Tuning an antibody Fv against a Nocardiopsis DUF5753 protein

The binder covers a patch of strands on this DUF5753 domain-containing protein, plus the helices and loops around them, a surface rich in charged side chains. All structures and outcomes here are computed, so any effect on binding may be mistaken.

Target sequence: MRPADHIRIYESQFVPGLLQTEEYAREIISGGVETDLVTEQRIEARLQRQKRLDRDHDMRMWVILDEAAVRRPIGGKARGREIMRGQIRRLIEFCRDYDNITLQIIPFEVGAHAAEAGSFTLLRYSEFELADLLYLEQLTDGEIVDRRSVVEAYTKAMTRLSVAAATPDETLEMLEGMLEDLEKD

Starting Fv: VH: QVQLEQSGAEVKKPGSSVKVSCKASGPHFLRRAISWVRQAPGQGLEWMGRIINRSGKTNYAQKFQGRVTFTADKSTATSYMELRSLKSEDTAVYYCARGQPNPWLGGMDVWGLGTTVTVSS VL: DIVMTQSPLSLPVIPGEPASISCRSSQSLEYSSGDIFLDWYLQKPGQSPQLLIYLLSVRFSGVPDRFSGSGSGTDFTLTISRVEAEDVGVYYCLQRDMDGLSTFGGGTKLEIK

Predicted structure:
Amino acid sequence: MRPADHIRIYESQFVPGLLQTEEYAREIISGGVETDLVTEQRIEARLQRQKRLDRDHDMRMWVILDEAAVRRPIGGKARGREIMRGQIRRLIEFCRDYDNITLQIIPFEVGAHAAEAGSFTLLRYSEFELADLLYLEQLTDGEIVDRRSVVEAYTKAMTRLSVAAATPDETLEMLEGMLEDLEKD
Amino acid sequence: QVQLEQSGAEVKKPGSSVKVSCKASGPHFLRRAISWVRQAPGQGLEWMGRIINRSGKTNYAQKFQGRVTFTADKSTATSYMELRSLKSEDTAVYYCARGQPNPWLGGMDVWGLGTTVTVSS
Amino acid sequence: DIVMTQSPLSLPVIPGEPASISCRSSQSLEYSSGDIFLDWYLQKPGQSPQLLIYLLSVRFSGVPDRFSGSGSGTDFTLTISRVEAEDVGVYYCLQRDMDGLSTFGGGTKLEIK
């Protein structure tokens, strides 16, 4: 069975794990403290899932981010500028160099109501026999939903978000401006 | 603002080939797909296929499979459509149109002005 | 290939009145997610086509809200709630699939009476 060949993500607060740099991922998973073996294993597991992104040229990924997700200084005052510089640079690479990845940002000026949806992931498989799935990640666990009416509701939500968001080209320009600001020091 | 500038009109004999160019103005050429659509005189639109500019990956309508080749040249931001073994029924206006590789982000949002190809003896 | 059939072939209207254009596919365009990749294009006299609607019902940027798209399964409709003189031209539906293939309908010519 092939893995999912279309992945659609809305994230309101953080860069999705598949798009994280190691430094960003480490801060998210560790909470900014020195790590133990379990935490290092979680970091490694996330990085291994990311390798699929570089190997699977047939997988398509569409990510819509709230602007807050790219503005939050992961790492705080001490390390946030450096970590976010690397993370923004990586997102720019995805926009410029990956035909199979589309990134959009919902700018702050669109308003809070457009960004009120919780984070979600829609998964599609190429075979007609497999229904599209919805994945909802929560603090302590994740939930997989296959009920068609719920999947359809989130599909429509993703479409509305995409209309409210900056276009993929405008998103790249936003990210380039953010990187430029972060590199001025 | 993006514009697609197409090459000029062509008159061709049956059995020959034609290569139409489509030059994109502005940035982001490699991040887009180019579709080719033709319209015979007095007829509707006929979708021929598309190319993803960065990868060169193509998809052709079955009717044109084996007769058409799309290419993209990143150094000049230009896409090309070559149609071989021309017949009189290939007389048409040939449009290029820009789209996204991502199918959820809409269809063909920017169109060239078209290139008239006339196939006659 | 999927066949797209439009009706009517020609639609004369009086300015200010509504218009509806029908498009039918040879097989269902619905994905299990509920997505329908159906677009509408307008070709005004002497011009290149322009995008009006994508994903069944999403208006492209700058398209007036008097244009709306709807449908399900194999039957789709473009509705113009109040026709204006600038709306004349030929309307085409287009199906797109996930594999990168597309098919146009035969076109519907909208004319002012």
């Amino acid at each position: 069975m092939r893995p999912a060949d279309h992945i659609r993500i809305y994230e309101s607060q953080f860069v999705p794990g598949l798009l994280q740099t190691e430094e960003y991922a480490r801060e998210i998973i560790s909470g900014g403290v020195e790590t133990d073996l379990v935490t290092e294993q979680r970091i490694e597991a996330r990085l291994q899932r990311q390798k699929r992104l570089d190997r699977d040229h047939d997988m398509r990924m569409w990510v819509i981010l709230d602007e807050a997700a790219v503005r939050r200084p992961i790492g705080g005052k001490a390390r946030g500028r450096e970590i976010m510089r690397g993370q923004i640079r990586r997102l720019i690479e995805f926009c410029r160099d990956y035909d199979n990845i589309t990134l959009q940002i919902i700018p702050f000026e669109v308003g809070a109501h457009a960004a009120e949806a919780g984070s979600f992931t829609l998964l599609r498989y190429s075979e007609f026999e497999l229904a599209d799935l919805l994945y909802l990640e929560q603090l302590t666990d994740g939930e997989i939903v296959d009920r068609r009416s719920v999947v359809e509701a989130y599909t429509k939500a993703m479409t509305r978000l995409s209309v409210a968001a900056a276009t993929p080209d405008e998103t790249l320009e936003m990210l380039e401006g953010m990187l430029e600001d972060l590199e001025k020091d | 603002q993006v514009q697609l500038e197409q090459s000029g009109a062509e008159v061709k004999k049956p059995g020959s080939s034609v290569k139409v160019s489509c030059k994109a103005s502005g940035p982001h050429f490699l991040r887009r797909a180019i579709s080719w659509v033709r319209q015979a005189p007095g007829q509707g639109l006929e979708w021929m296929g598309r190319i993803i500019n960065r990868s060169g990956k193509t998809n052709y309508a079955q009717k044109f499979q084996g007769r058409v080749t799309f290419t993209a040249d990143k150094s000049t931001a230009t896409s090309y459509m070559e149609l071989r073994s021309l017949k009189s029924e290939d007389t048409a206006v040939y449009y290029c149109a820009r789209g996204q590789p991502n199918p959820w982000l809409g269809g063909m949002d920017v169109w060239g002005l078209g290139t008239t190809v006339t196939v006659s003896s | 290939d999927i066949v797209m059939t439009q009706s009517p072939l020609s639609l004369p209207v009086i300015p200010g009145e509504p218009a509806s254009i029908s498009c039918r596919s040879s097989q269902s365009l619905e994905y299990s997610s509920g997505d329908i990749f159906l677009d509408w294009y307008l070709q005004k006299p002497g011009q290149s086509p322009q995008l009006l609607i994508y994903l069944l019902s999403v208006r492209f940027s700058g398209v007036p809200d008097r244009f709306s798209g709807s449908g399900s399964g194999t039957d789709f409709t473009l509705t113009i709630s109040r026709v204006e003189a600038e709306d004349v031209g030929v309307y085409y539906c287009l199906q797109r699939d996930m594999d990168g293939l597309s098919t146009f309908g035969g076109g519907t010519k909208l004319e002012i009476k």

H: and L: mark the binder's heavy and light chains, each numbered sequentially, and residues without a prefix belong to the target. Each candidate is built on the baseline, the best design so far.

Candidate 1 combines H:R32K and H:L105M, and predicted affinity is essentially unchanged. In CDR-H1, lysine keeps arginine's salt bridge to D169. In CDR-H3, methionine, another flexible hydrophobic residue, retains leucine's contacts with W62, T102 and P168 and adds Q104. The baseline stays.

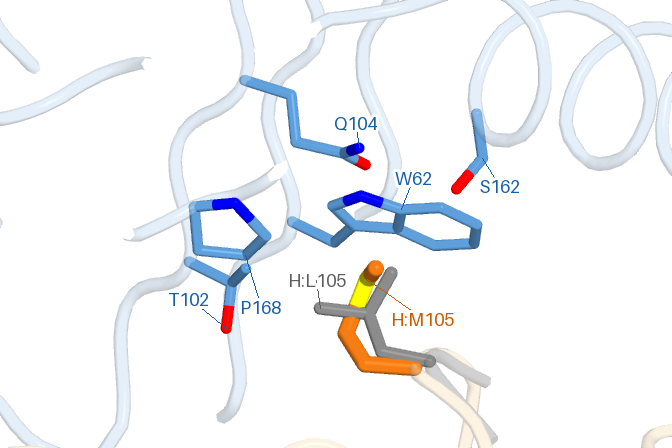
H:L105M near W62, T102, Q104 and P168, with the old side chain gray, the new one orange and target residues blue. Here and below, any dashes link polar atoms that lie close in one sampled model; the text follows the consensus of the predictions, so the two can differ.

Candidate 2, H:R32K with H:S55F, comes out far behind in the prediction. The backbone of H:S55 in CDR-H2 hydrogen bonds to D99, but the mutant cannot be placed reliably. Since the lysine was tolerated before, I suspect the bulky phenylalanine beside this acidic loop.

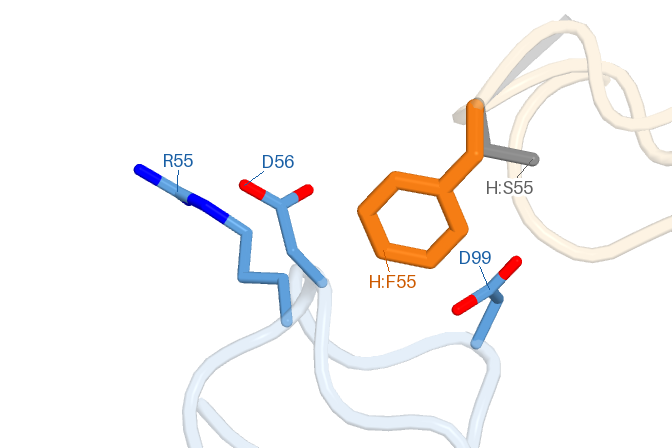
H:S55F with R55, D56 and D99.

Candidate 3 carries H:L30F and H:L105R and is expected to be a much weaker binder. Its position on the target is uncertain. H:L30 only grazes D99, whereas H:L105 lies against W62 and P168, where a charge plausibly fits poorly.

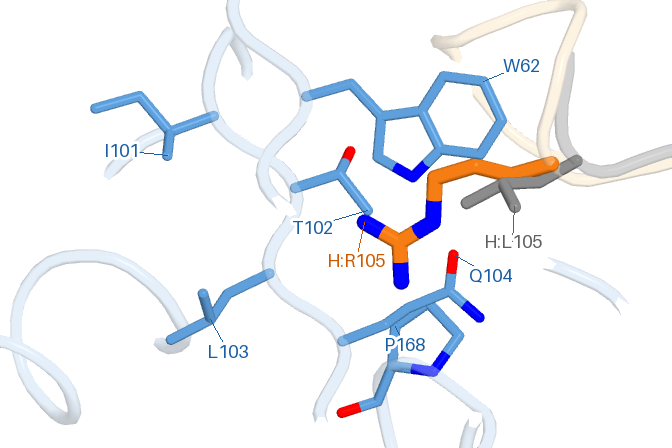
H:L105R laid onto the baseline pose, near W62, T102 and P168.

With H:W104S and L:D35S, candidate 4 has far lower predicted affinity. No dependable binding mode emerges. Serine can replace neither the broad tryptophan ring against H6, R8 and W62 nor the CDR-L1 aspartate's salt bridge to R8, and either loss could matter.

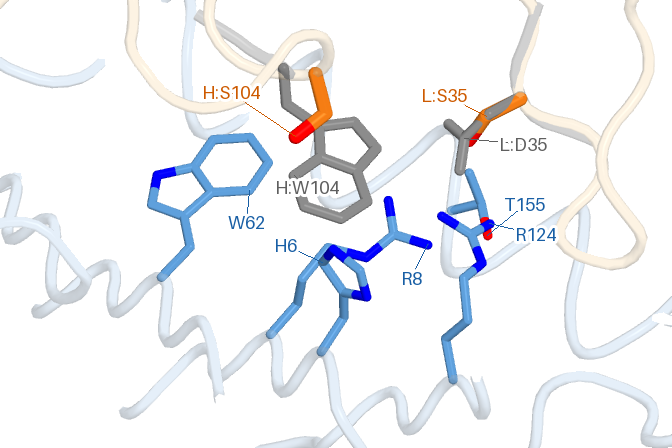
H:W104S and L:D35S laid onto the baseline pose, near H6, R8 and W62.

Candidate 5 pairs H:R54K with H:P103R and falls far behind in the prediction, with no trustworthy placement. H:R54 bridges to D97 and D99 and hydrogen bonds to the R96 backbone. Lysine keeps that charge, while the new arginine replaces a rigid proline resting against R60, so repulsion or altered loop shape is a possible cause.

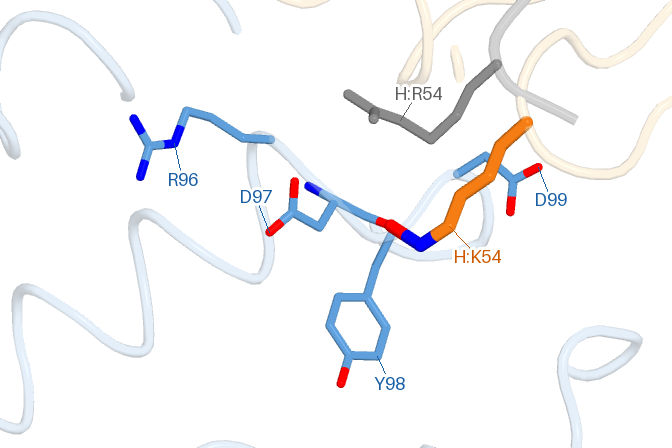
H:R54K with R96, D97 and D99.

For candidate 6, L:S32T plus L:D35N, predicted affinity is much lower. Threonine touches L130 instead of making serine's hydrogen bonds to D132, and asparagine reduces the R8 salt bridge to a hydrogen bond. The L:S33 bond to T155 and the L:M98 contact with R124 also disappear. Losing the charge opposite R8 may be part of the cost.

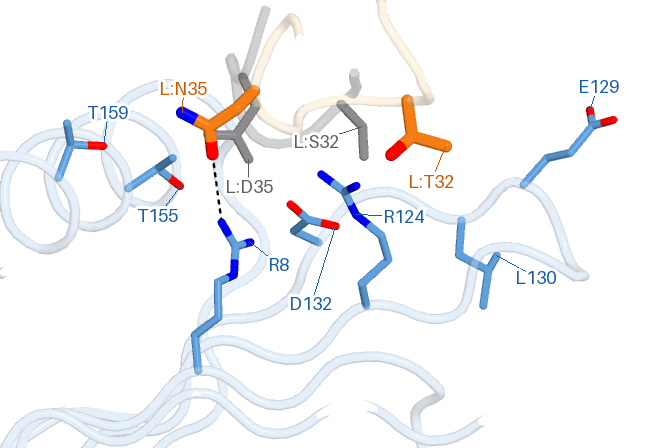
L:S32T and L:D35N with R8, L130 and D132.

Candidate 7 tries H:N102T and L:D35Y and is expected to bind far more weakly. The new contacts are unresolved. H:N102 hydrogen bonds to the target's T102, which a shorter side chain may not reach, and tyrosine again removes the negative charge facing R8.

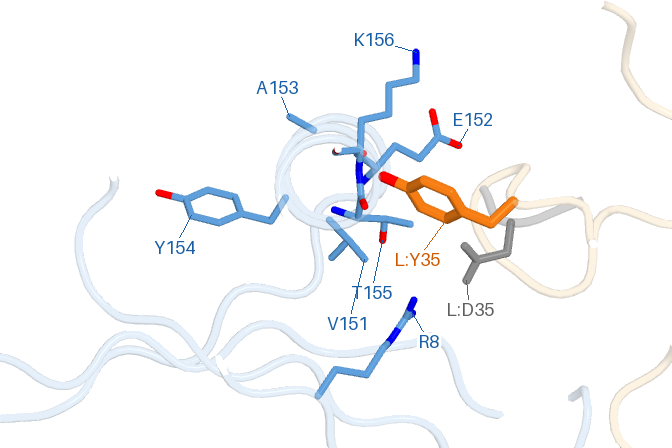
L:D35Y laid onto the baseline pose, near R8 and T155.

L:S32D and L:S33Q make candidate 8, which trails badly in the prediction and has no reliable docking position. Both original serines sit against D132, and the L:S33 backbone bonds to T155. Aspartate could repel D132, and glutamine could crowd it.

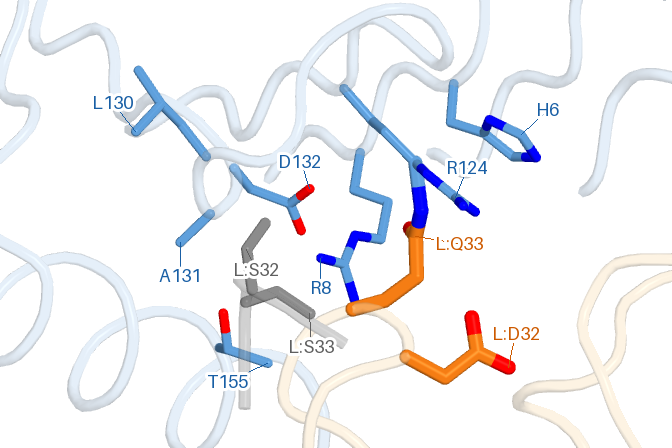
L:S32D and L:S33Q with R124, D132 and T155.

Candidate 9 has L:D35E and L:L55M and draws level with the baseline in the prediction. Glutamate keeps the R8 salt bridge and reaches R124 and T155, but also nears the like-charged D132. In CDR-L2, methionine loses leucine's faint touch on T159. The L:S32 side-chain bond to D132, the L:S33 bond to T155 and the L:M98 contact with R124 go too, so gains and losses may cancel. Neither mutation is kept.

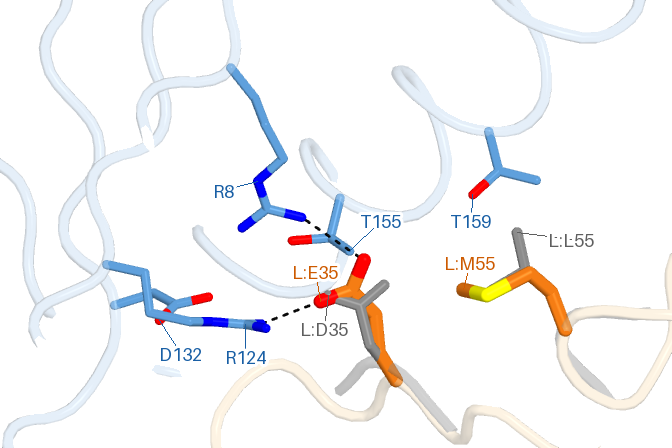
L:D35E and L:L55M with R8, R124, D132 and T159.

Candidate 10, H:R54V with H:L105S, is expected to be a far weaker binder. Its geometry is uncertain. Valine offers nothing polar to D97 and D99, and serine gives up the hydrophobic cover on W62 and P168.

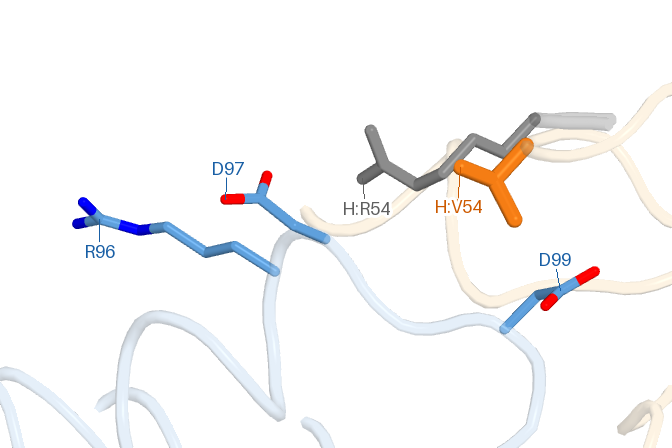
H:R54V with R96, D97 and D99.

Predicted affinity is much lower for candidate 11, which combines H:I52L and H:R54G. It cannot be positioned with confidence. Leucine reshapes a side chain resting on D99, while glycine removes arginine's salt bridges and may loosen CDR-H2.

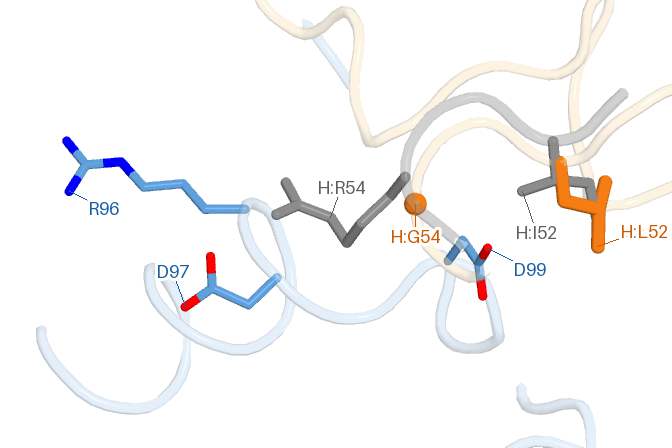
H:I52L and H:R54G with R96, D97 and D99.

Candidate 12 introduces H:L105W and L:Y31W and lands well behind in the prediction. H:W105 touches Q104, S162 and P168 but leaves W62 and T102, suggesting it is too large for leucine's spot. L:W31 still meets R124, though L:M98 no longer does. L:S33 gains a hydrogen bond to D132, while L:E30 approaches the like-charged E152.

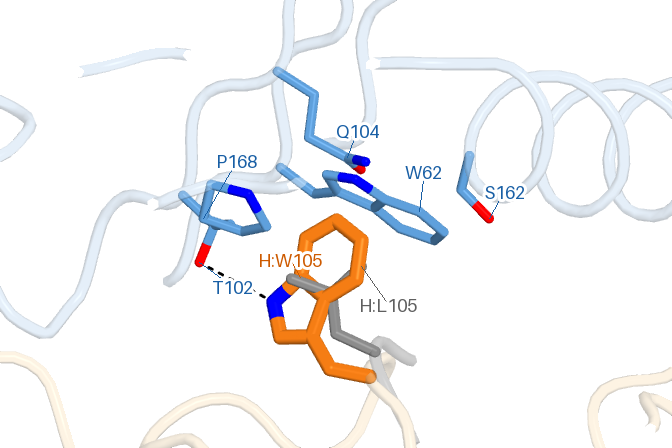
H:L105W with W62, T102, Q104, S162 and P168.

Candidate 13 pairs H:R32K with H:R54N, and predicted affinity holds about steady. Lysine again bridges to D169. Asparagine merely brushes D97 and D99, and the H:S55 backbone bond to D99 is lost. The contacts don't explain this tolerance, but arginine's salt bridges appear dispensable, so their loss alone is unlikely to explain candidates 10 and 11. The baseline remains the starting design.

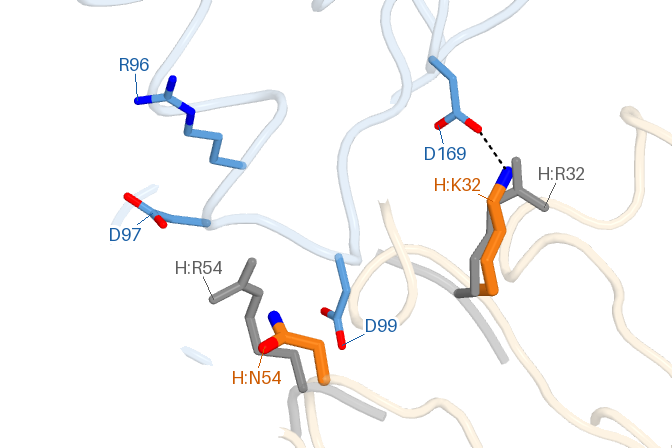
H:R54N and H:R32K with D97, D99 and D169.

Candidate 14, H:H28Y with H:R32K, comes out ahead in the prediction. Histidine touched only D169, whereas the longer tyrosine in CDR-H1 also lies against L172 and E173 and hydrogen bonds to E173. Lysine keeps its salt bridge, and H:K57 comes near the like-charged R60. Tyrosine is the likelier contributor, given two level results with H:R32K. Both mutations enter the baseline.

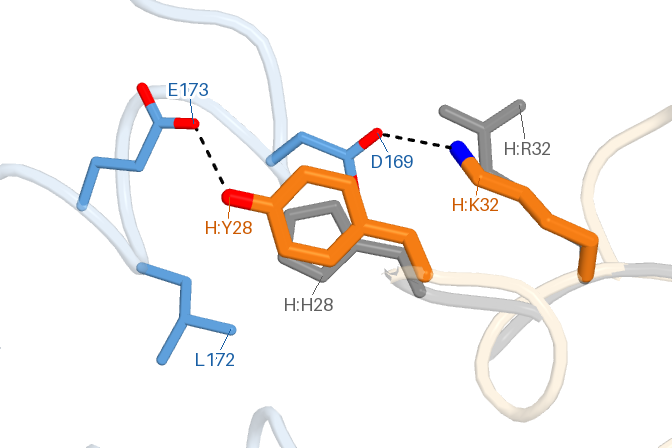
H:H28Y and H:R32K with D169, L172 and E173.

Candidate 15 adds H:G107Y and L:M98F and is expected to be a stronger binder than that baseline. In CDR-L3, phenylalanine keeps methionine's contacts with H6 and R124, where a flat ring may fit better. H:Y107, like the glycine, makes no steady target contact but could reshape CDR-H3. Elsewhere H:K57 bridges to D58, H:P101 meets D99, H:P103 meets R60 and H:R50 moves away from R60, while H:L105 loses T102 and P168. Both mutations are kept, and their effects cannot be separated.

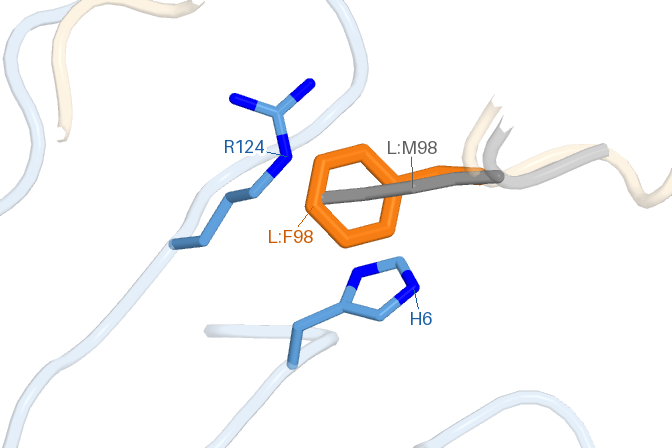
L:M98F with H6 and R124.

The best design overall therefore carries H:H28Y, H:R32K, H:G107Y and L:M98F. It is far ahead of the start in the prediction, with a confidently modelled interface.

Final Fv: VH: QVQLEQSGAEVKKPGSSVKVSCKASGPYFLRKAISWVRQAPGQGLEWMGRIINRSGKTNYAQKFQGRVTFTADKSTATSYMELRSLKSEDTAVYYCARGQPNPWLGYMDVWGLGTTVTVSS VL: DIVMTQSPLSLPVIPGEPASISCRSSQSLEYSSGDIFLDWYLQKPGQSPQLLIYLLSVRFSGVPDRFSGSGSGTDFTLTISRVEAEDVGVYYCLQRDFDGLSTFGGGTKLEIK

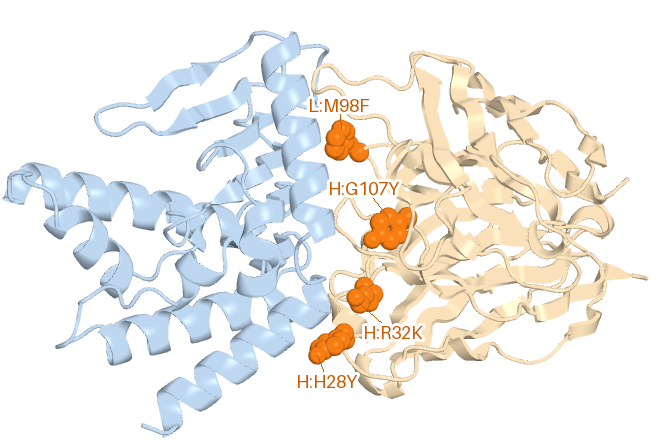
The final complex, target pale blue and binder pale orange, with side chains that differ from the start as orange spheres.

Since every candidate changes two residues, advice on single positions is inference. On the strands, the predictions favor aromatics at H:104 and L:98 against H6, R8, W62 and R124, leucine or methionine at H:105 beside W62, and an acid at L:35 facing R8. Along the D169 helix, they favor tyrosine at H:28 and positive charge at H:32, alongside the untested H:R31. Near D97 and D99, H:54 accepts arginine or asparagine. They favor keeping H:N102, H:P103 and the small serines at H:55, L:32 and L:33. Avoid neutralizing L:35, shrinking H:W104, crowding D99 or D132, or making H:105 charged, tiny or very bulky.